The target is a lysozyme from unclassified Studiervirinae, possibly a single domain of it.

Target sequence: MKVKFKKREQTTKVILVSAQDDKGSRQLNMEARSGGSLHHGYHYVIRSDGTVEEGRAHDEVSSFRDKTAIYVRENHMCPPPPPSLVFDEWAGLEFVKMKEEDIG

Starting minibinder: QKLNFEYVDADDLDYIWAPVAQEAKMLVKANPKLTKDQVMKKLMKFIDKQLDKFKAKNPELDEEDVEEARKVLTEGLKEFVEELFEERKKRQ

Folding the sequences together gives this model.
């Protein structure tokens, strides 16, 4: 079988994407689907209450520009990722903050 | 765009999905009397037409490959149509 997401060959950074809303992974998929994509492309979506919703699998390449990054969407009130998101492989990674309008 | 015949990247299914999404939005908006099941039946015929085009452009794919793509598109479509109906209901 040959329908699969590409695996990420290297992880260099975590991109924290600031959003102006509290949309969850399901709503983001619906919006992406309306725009022509089956999936929103983020690896994680952090809700305003700190809940972490999953999107693209942790080891897969996102649909966004940086193919070596883990993409995490957070609402505009969200602090740095909660401790439950810190994996051993995130140790030593660069954390980069971006606005949703600037990813691509 | 020509796909790599060694595999189909799941993101490349967006090529098939985009016209399906557009058709779904137009069908639901234009036909308030159609039920969810009737909309799904019409859209599954549309997906099969898109998959026929996909197979024609990618002759290396066998029926198992095409059926897997169909399952992914169908699951996405079911969720999308449910959301389209819920959105329409909320506007009433």
């Amino acid at each position: 079988m040959k329908v699969k997401f590409k695996k990420r060959e290297q992880t260099t950074k975590v991109i924290l994407v600031s959003a102006q809303d509290d949309k969850g992974s399901r709503q983001l998929n619906m919006e992406a689907r309306s725009g022509g994509s089956l999936h929103h492309g983020y690896h994680y979506v952090i809700r305003s209450d700190g809940t972490v919703e999953e999107g693209r699998a942790h080891d897969e390449v996102s649909s966004f520009r940086d193919k070596t990054a883990i993409y995490v969407r957070e609402n505009h009130m969200c602090p740095p990722p909660p401790p439950s998101l810190v994996f051993d492989e995130w140790a030593g990674l660069e954390f980069v903050k971006m606005k949703e309008e600037d990813i691509g | 765009q020509k796909l790599n015949f060694e595999y189909v990247d799941a993101d490349d299914l967006d090529y098939i999905w985009a016209p399906v999404a557009q058709e779904a939005k137009m069908l639901v908006k234009a036909n308030p009397k159609l039920t969810k099941d009737q909309v799904m039946k019409k859209l599954m015929k549309f997906i099969d037409k898109q998959l026929d085009k996909f197979k024609a452009k990618n002759p290396e794919l066998d029926e198992e490959d095409v059926e897997e793509a169909r399952k992914v598109l169908t699951e996405g479509l079911k969720e999308f149509v449910e959301e389209l109906f819920e959105e329409r209901k909320k506007r009433q």

Nothing here was measured: the structures and the effects on binding are all computational predictions.

## Design 1: E68H

Problem: The binder's Glu68, in helix 3, only grazes the target's Met1, Lys2 and Val3. Before I put E68H on the order sheet, tell me: is it predicted to hurt binding?

Solution: Yes, predicted binding suffers. His68 rests against the target's Phe5, but the binder's Val8 and Ala10 lose backbone hydrogen bonds to the target's Lys2 and Lys4. The ring may disturb this segment of the target. The starting design remains the incumbent, the best so far.

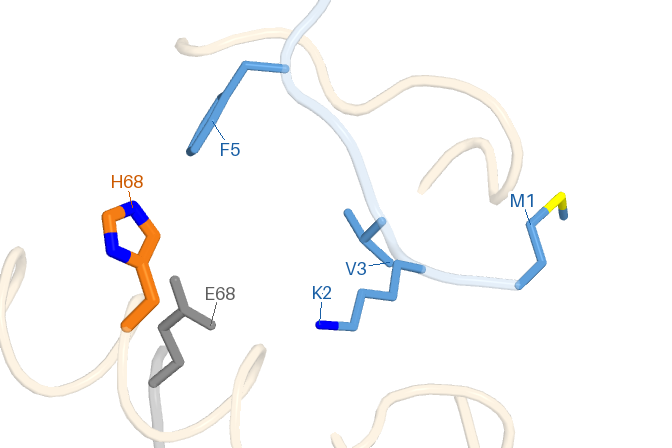
E68H near the target's Met1, Lys2, Val3 and Phe5, with the old side chain gray, the new one orange and target residues blue. Dashes in these pictures mark polar contacts in a single prediction; the text goes by what most predictions agree on, which may be fewer bonds.

## Design 2: E87F

Problem: The binder's Glu87, also in helix 3, has no lasting contact with the target. Is the model improved by E87F?

Solution: It appears not; predicted binding hardly changes, and the incumbent stays. Phe87 finds no steady partner either, so its hydrophobic ring probably has nothing to contribute.

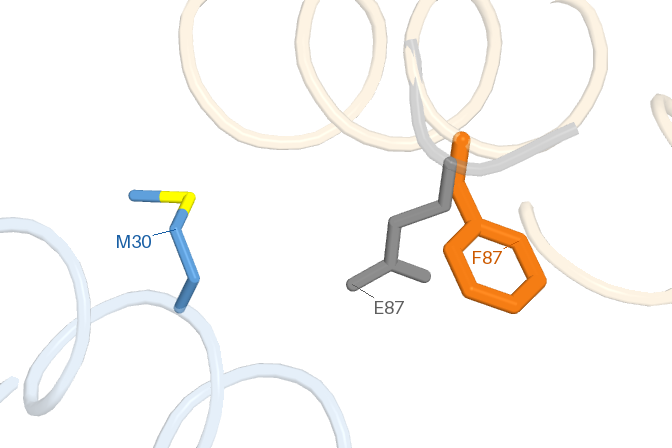
E87F with the target's Met30.

## Design 3: Y7M

Problem: The binder's loop residue Tyr7 brushes the target's Lys2 and Lys6. Is the Y7M variant predicted to bind less or more avidly than the incumbent?

Solution: About equally avidly, so it is not kept. Met7 lies against the target's Lys4 and Lys6, and the binder's Asp11 gains contact with the target's Ser63. These gains may offset the loss of the same backbone hydrogen bonds as in E68H, a loss that evidently need not be costly.

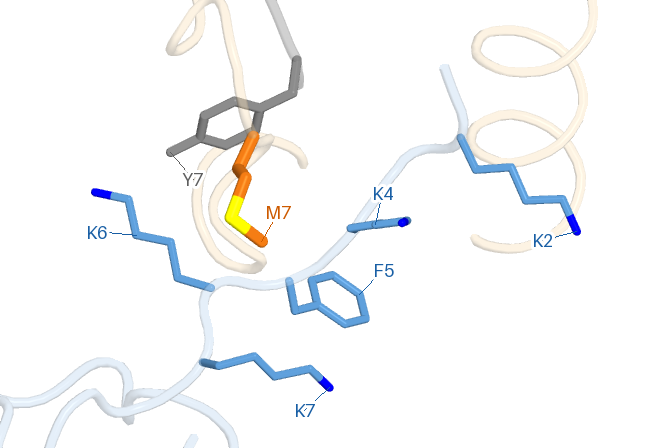
Y7M beside the target's Lys2, Lys4 and Lys6.

## Design 4: D14E

Problem: The binder's Asp14, in helix 1, sits against the target's Ser37 and hydrogen-bonds to it and to the backbone of Leu38. How is the computed favourability of binding affected by D14E?

Solution: It goes down, and Asp14 stays. Glu14 makes neither bond and merely skims the target's Gly36 and Ser37. The charge is unchanged, so the extra methylene probably carries the carboxylate past its partners.

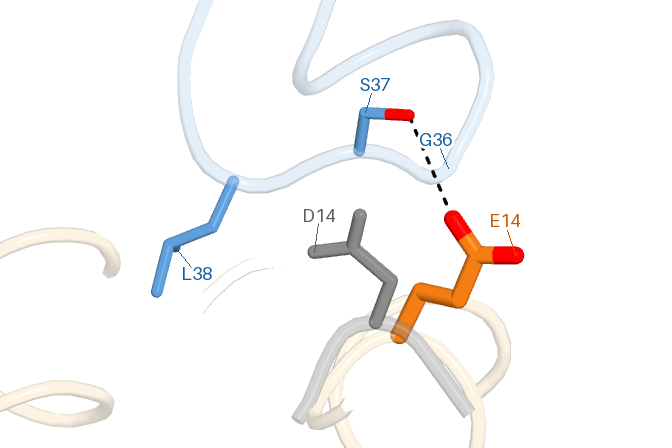
D14E at the target's Gly36, Ser37 and Leu38.

## Design 5: E6D

Problem: The binder's loop residue Glu6 makes only glancing contact with the target's Lys2. Would you expect E6D to hurt binding?

Solution: No, it is essentially neutral in the prediction, and the incumbent stands. Asp6 just brushes the target's Met1, and the binder's Leu13 loses contact with the target's Val3. Side-chain length seems to matter little for an acid this peripheral.

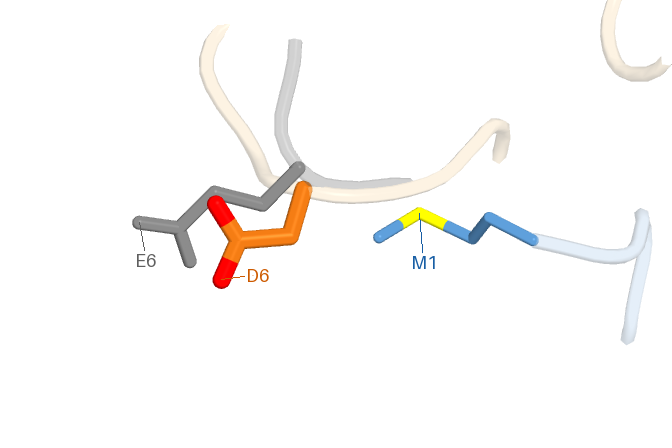
E6D near the target's Met1.

## Design 6: D14P

Problem: The binder's Asp14 still hydrogen-bonds to the target's Ser37 and Leu38. Is this binder improved by D14P?

Solution: It appears not; predicted binding worsens sharply, and the mutation is dropped. Pro14 only grazes the target's Gly36. As with glutamate, the bonds vanish, and the binder's Ala10 and Asp11 no longer pack against the target's Lys4 and Phe5. Proline also lacks a backbone NH and may distort helix 1, which could explain the larger penalty.

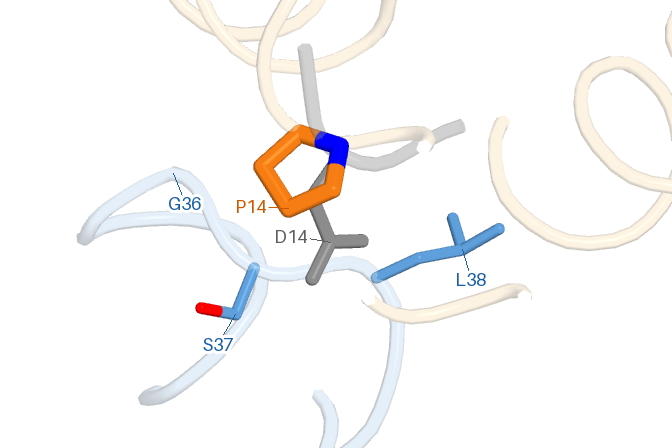
D14P at the target's Gly36, Ser37 and Leu38.

## Design 7: Y7Q

Problem: The binder's Tyr7 lightly touches the target's Lys2 and Lys6. Does the Y7Q variant bind less or more avidly than the incumbent in the model?

Solution: About equally avidly in the model, so Tyr7 stays. Gln7 leans on the target's Lys4, while the backbone bonds lost with methionine disappear again. With aromatic, aliphatic and polar residues faring alike, this position looks permissive.

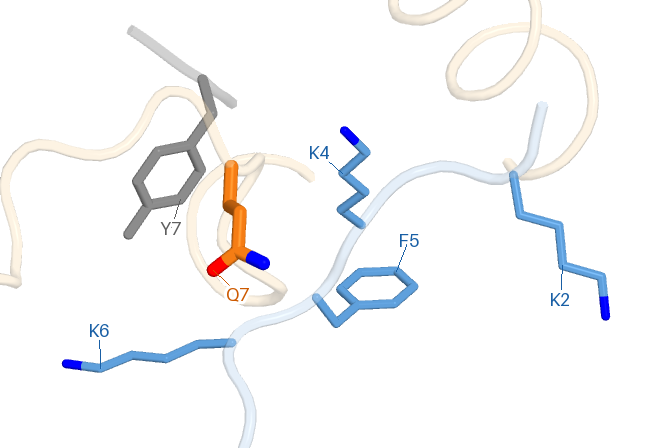
Y7Q beside the target's Lys2, Lys4, Phe5 and Lys6.

## Design 8: D11E+L13S+V72S+L73V

Problem: In the binder's helix 1, Asp11 contacts the target's Phe5 and forms a salt bridge with Arg56, while Leu13 rests on the target's Val3. In helix 3, Val72 and Leu73 graze the target's Leu38. How does D11E+L13S+V72S+L73V affect the computed favourability of binding?

Solution: It goes down, and the incumbent stays. The binder shifts: Glu11 pairs with the target's Lys67, Ser13 skims Leu38, Ser72 meets Val3, and Val73 has no steady partner. The binder's Val8 loses its backbone bonds to the target. Shrinking the hydrophobic side chains may loosen the fit, but no mutation can be blamed individually.

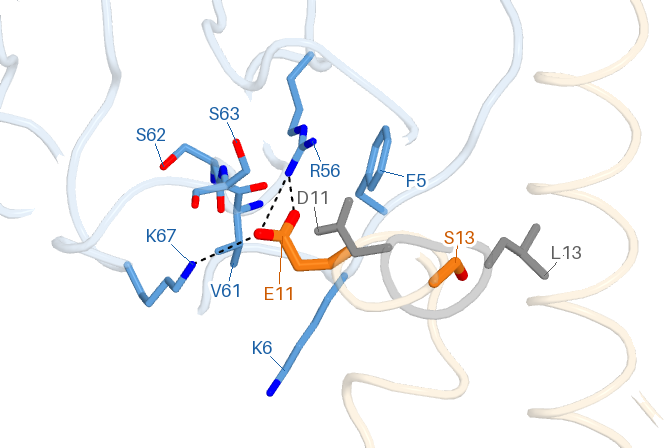
D11E and L13S with the target's Phe5, Arg56 and Lys67.

## Design 9: D11E+L13N+E82K+E87H

Problem: The binder's Asp11 engages the target's Phe5 and Arg56, and Leu13 meets Val3. On binder helix 3, Glu82 brushes the target's Arg26 and Glu87 has no steady contact. Before I order D11E+L13N+E82K+E87H, tell me: is it predicted to hurt binding?

Solution: Yes, predicted binding suffers badly, and the set is discarded. No reliable binding arrangement emerges, so contacts cannot explain the result. Like design 8, it lengthens Asp11 and makes Leu13 polar, which casts suspicion on that pair without proving anything.

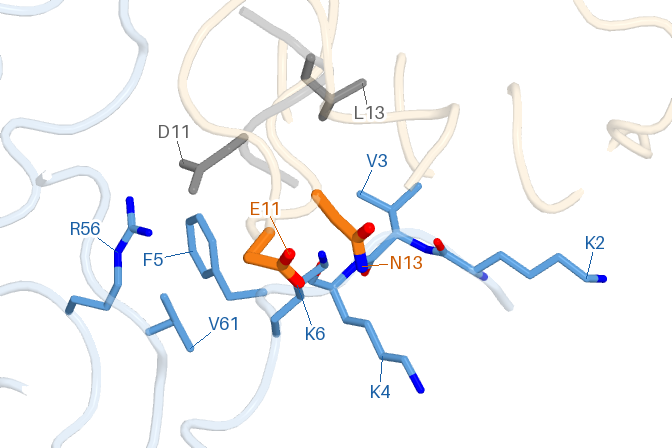
D11E and L13N, laid onto the earlier design's pose, near the target's Val3, Phe5 and Arg56.

## Design 10: E83W

Problem: The binder's Glu83, in helix 3, forms a salt bridge with the target's Arg26 and lies against Met30. Is this binder improved by E83W?

Solution: It appears so; predicted binding improves greatly, and this becomes the incumbent. Trp83 keeps the Met30 contact and hydrogen-bonds to the target's Gln27. The binder's Glu86 takes over the bridge to Arg26, and its Gly76 backbone bonds to the target's Arg33. The broad indole probably covers the methionine better, while a neighbour preserves the charge pairing.

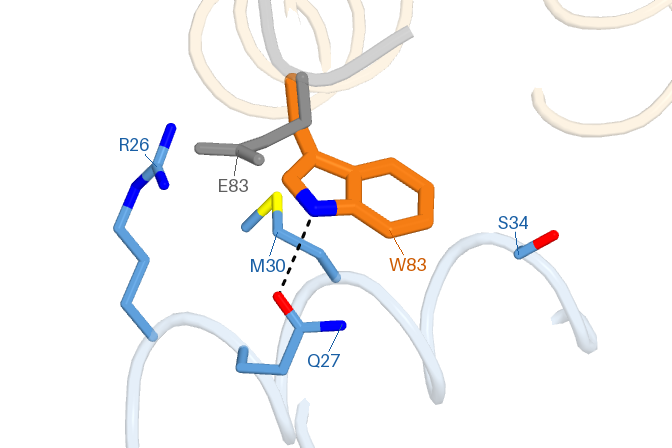
E83W against the target's Arg26, Gln27 and Met30.

## Design 11: F5G

Problem: The binder's loop residue Phe5 only just reaches the target's Met1. Is the F5G variant expected to bind less or more avidly than the incumbent?

Solution: About equally avidly, by prediction, and it is not adopted. Gly5 has no steady target contact, so the ring apparently added little to the interface.

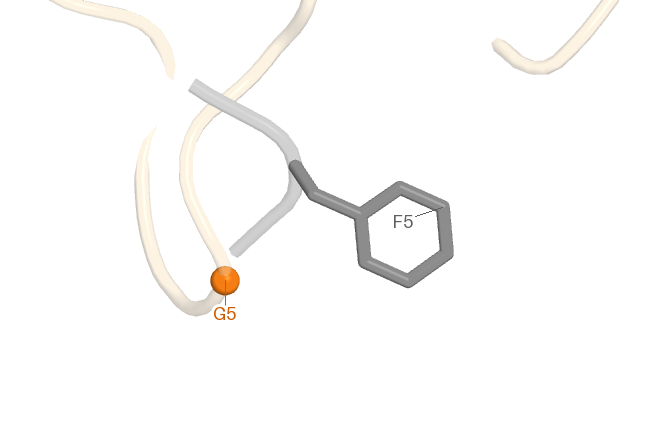
F5G, with the old binder laid onto the new pose and no target residue close enough to draw.

## Design 12: V8I+D14N+T35S+G76A

Problem: The binder's loop residue Val8 rests on the target's Val3 and pairs with the backbone of Lys2 and Lys4. Binder Asp14 now contacts the target's Ser37 and bonds to the Leu38 backbone. Binder Thr35, in a loop, has no steady contact, and the Gly76 backbone in helix 3 bonds to the target's Arg33. How does V8I+D14N+T35S+G76A affect the computed favourability of binding?

Solution: It goes up, and all four mutations enter the incumbent. Ile8 and Ala76 keep the old contacts and add packing against the target's Met1 and Arg33, respectively. Asn14, similar in length to aspartate, preserves its contacts, and Ser35 remains unengaged. The binder's Leu73 also settles against the target's Leu38. A snugger fit is a plausible reason, though the credit cannot be divided.

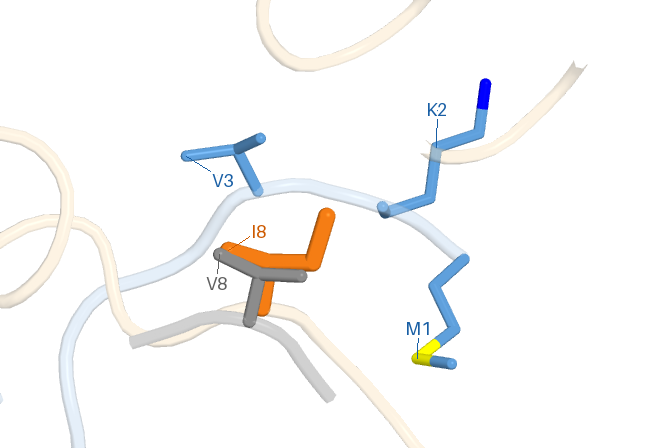
V8I beside the target's Met1, Lys2 and Val3.

## Design 13: N14H+W17E+K25Y+E68Q

Problem: In binder helix 1, Asn14 engages the target's Ser37 and Leu38, Trp17 bonds to the Arg33 backbone and covers Arg33 and Gly36 through Leu38, and Lys25 hydrogen-bonds to Ser34. Binder Glu68 now rests on the target's Lys2. Would you expect N14H+W17E+K25Y+E68Q to hurt binding?

Solution: Yes, predicted binding suffers greatly, and the incumbent holds. His14 bonds to the target's Gly36 backbone instead, and Glu17 retains only Gly36 and Leu38. Tyr25 loses steady contact, and Gln68 skims the target's Met1 and Val3. Losing the indole's broad coverage is a likely contributor, but it is not tested alone.

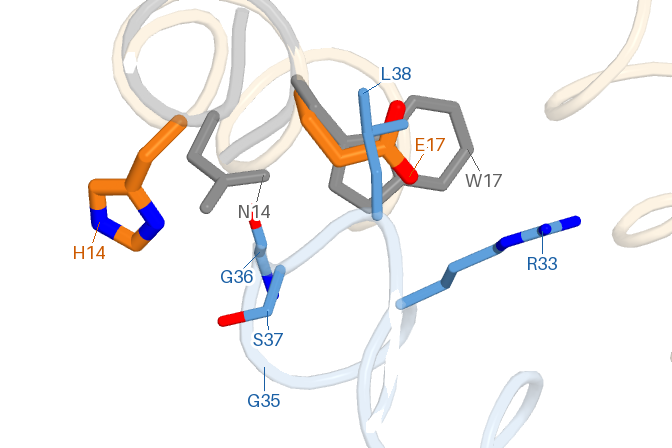
W17E and N14H at the target's Arg33, Gly36, Ser37 and Leu38.

## Design 14: E6D+A69F+E79N+F80L

Problem: The binder's Glu6 and helix 3 residue Ala69 graze the target's Met1 and Val3, respectively. Further along that helix, Glu79 contacts the target's Met30 and forms a salt bridge with Arg33, while Phe80 lies against Arg33 and Ser34. Is this binder improved by E6D+A69F+E79N+F80L?

Solution: It appears not; predicted binding worsens, so none is kept. Asp6 stays peripheral, Phe69 packs against Val3, and Leu80 keeps the old partners. Asn79 retains Met30 but not the salt bridge, and the binder's Ala76 and Lys25 lose hydrogen bonds to the target's Arg33 and Ser34. Since E6D alone was neutral earlier, the other mutations are likelier causes.

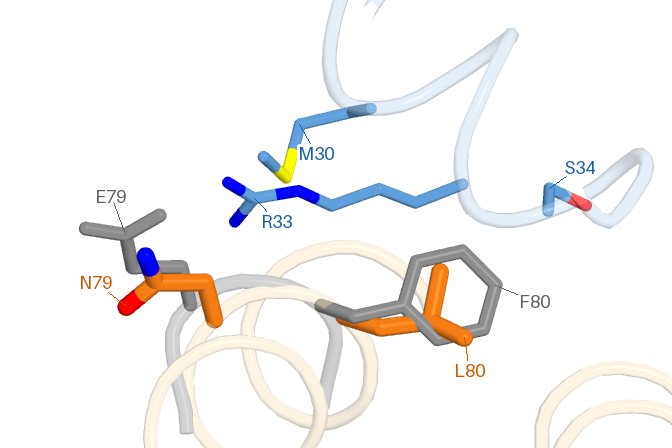
F80L and E79N against the target's Met30, Arg33 and Ser34.

## Design 15: L13Y

Problem: The binder's Leu13 rests on the target's Val3. Is the L13Y variant predicted to bind less or more avidly than the incumbent?

Solution: Less avidly, so Leu13 stays. Tyr13 reaches both Val3 and the target's Leu38, but the binder's Leu73 loses Leu38, and its Asp9 loses a salt bridge with the target's Lys6. The larger ring may crowd a site that leucine already suits.

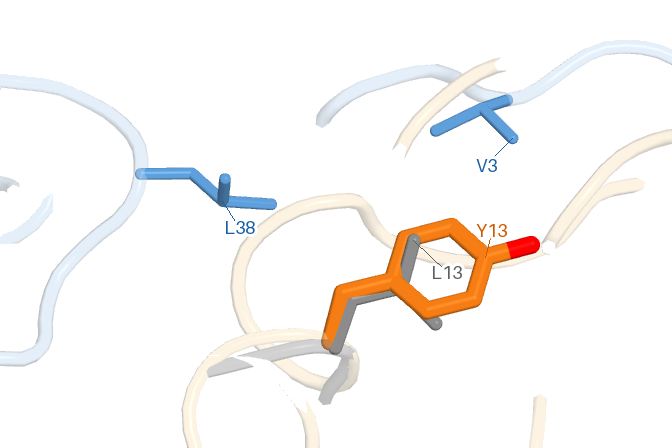
L13Y with the target's Val3 and Leu38.

## Design 16: E6Y+D9H+E79K+F80W

Problem: The binder's Glu6 brushes the target's Met1, and its loop residue Asp9 forms a salt bridge with the target's Lys6. Binder Glu79 engages the target's Met30 and Arg33, and Phe80 meets Arg33 and Ser34. How does E6Y+D9H+E79K+F80W affect the computed favourability of binding?

Solution: It falls steeply, and the incumbent stays. Tyr6 contacts Met1 and bonds to the target's Lys2 backbone, His9 turns to the target's Val61 and Ser62, and Trp80 adds Met30. Lys79 only grazes Met30 and Arg33. Both salt bridges are gone and a positive charge now sits near Arg33, which may outweigh the added packing.

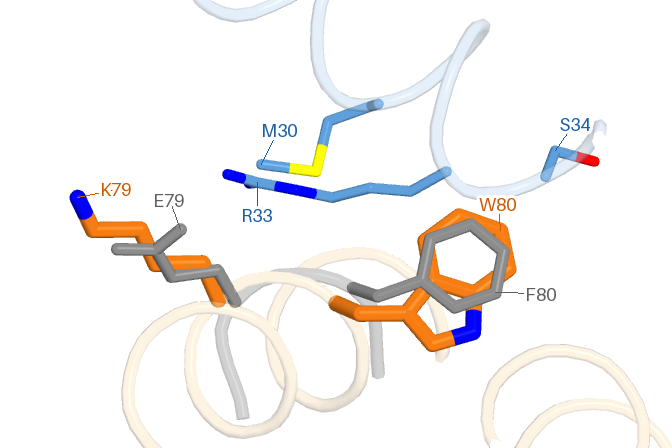
F80W and E79K against the target's Met30, Arg33 and Ser34.

## What this target wants

The best binder is design 12, which carries V8I+D14N+T35S+G76A+E83W. It is predicted to bind far better than the start, with a confidently modelled interface.

Final sequence: QKLNFEYIDADDLNYIWAPVAQEAKMLVKANPKLSKDQVMKKLMKFIDKQLDKFKAKNPELDEEDVEEARKVLTEALKEFVEWLFEERKKRQ

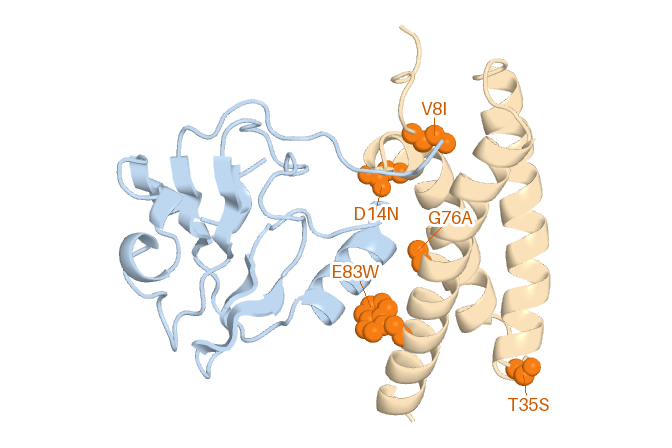
The final complex, with the target pale blue, the binder pale orange and side chains that differ from the start as orange spheres.

The predictions favor aromatic cover of the target's helix around Met30. The binder's Trp83, against the target's Gln27 and Met30, is the only mutation that helps on its own. Binder Trp17 and Phe80 cover the target's Arg33 and its neighbours, and Lys25 bonds to Ser34. Acids at binder positions 9, 11, 79 and 86 pair with the target's Lys6, Arg56, Arg33 and Arg26, respectively, though none is varied alone.

The models also favor a short polar side chain, aspartate or asparagine, at binder position 14 to meet the target's Leu38 backbone. Aliphatic residues at binder positions 8 and 13 suit the target's Val3, and a small alanine at 76 fits against Arg33. Binder positions 5, 6, 7 and 87 tolerate the single mutations tried.

The predictions argue against glutamate or proline at binder position 14, tyrosine at 13 and histidine at 68. With less certainty, because the mutations come in groups, they also discourage removing the binder's Trp17, making Leu13 polar, or giving up the acids that face the target's basic residues.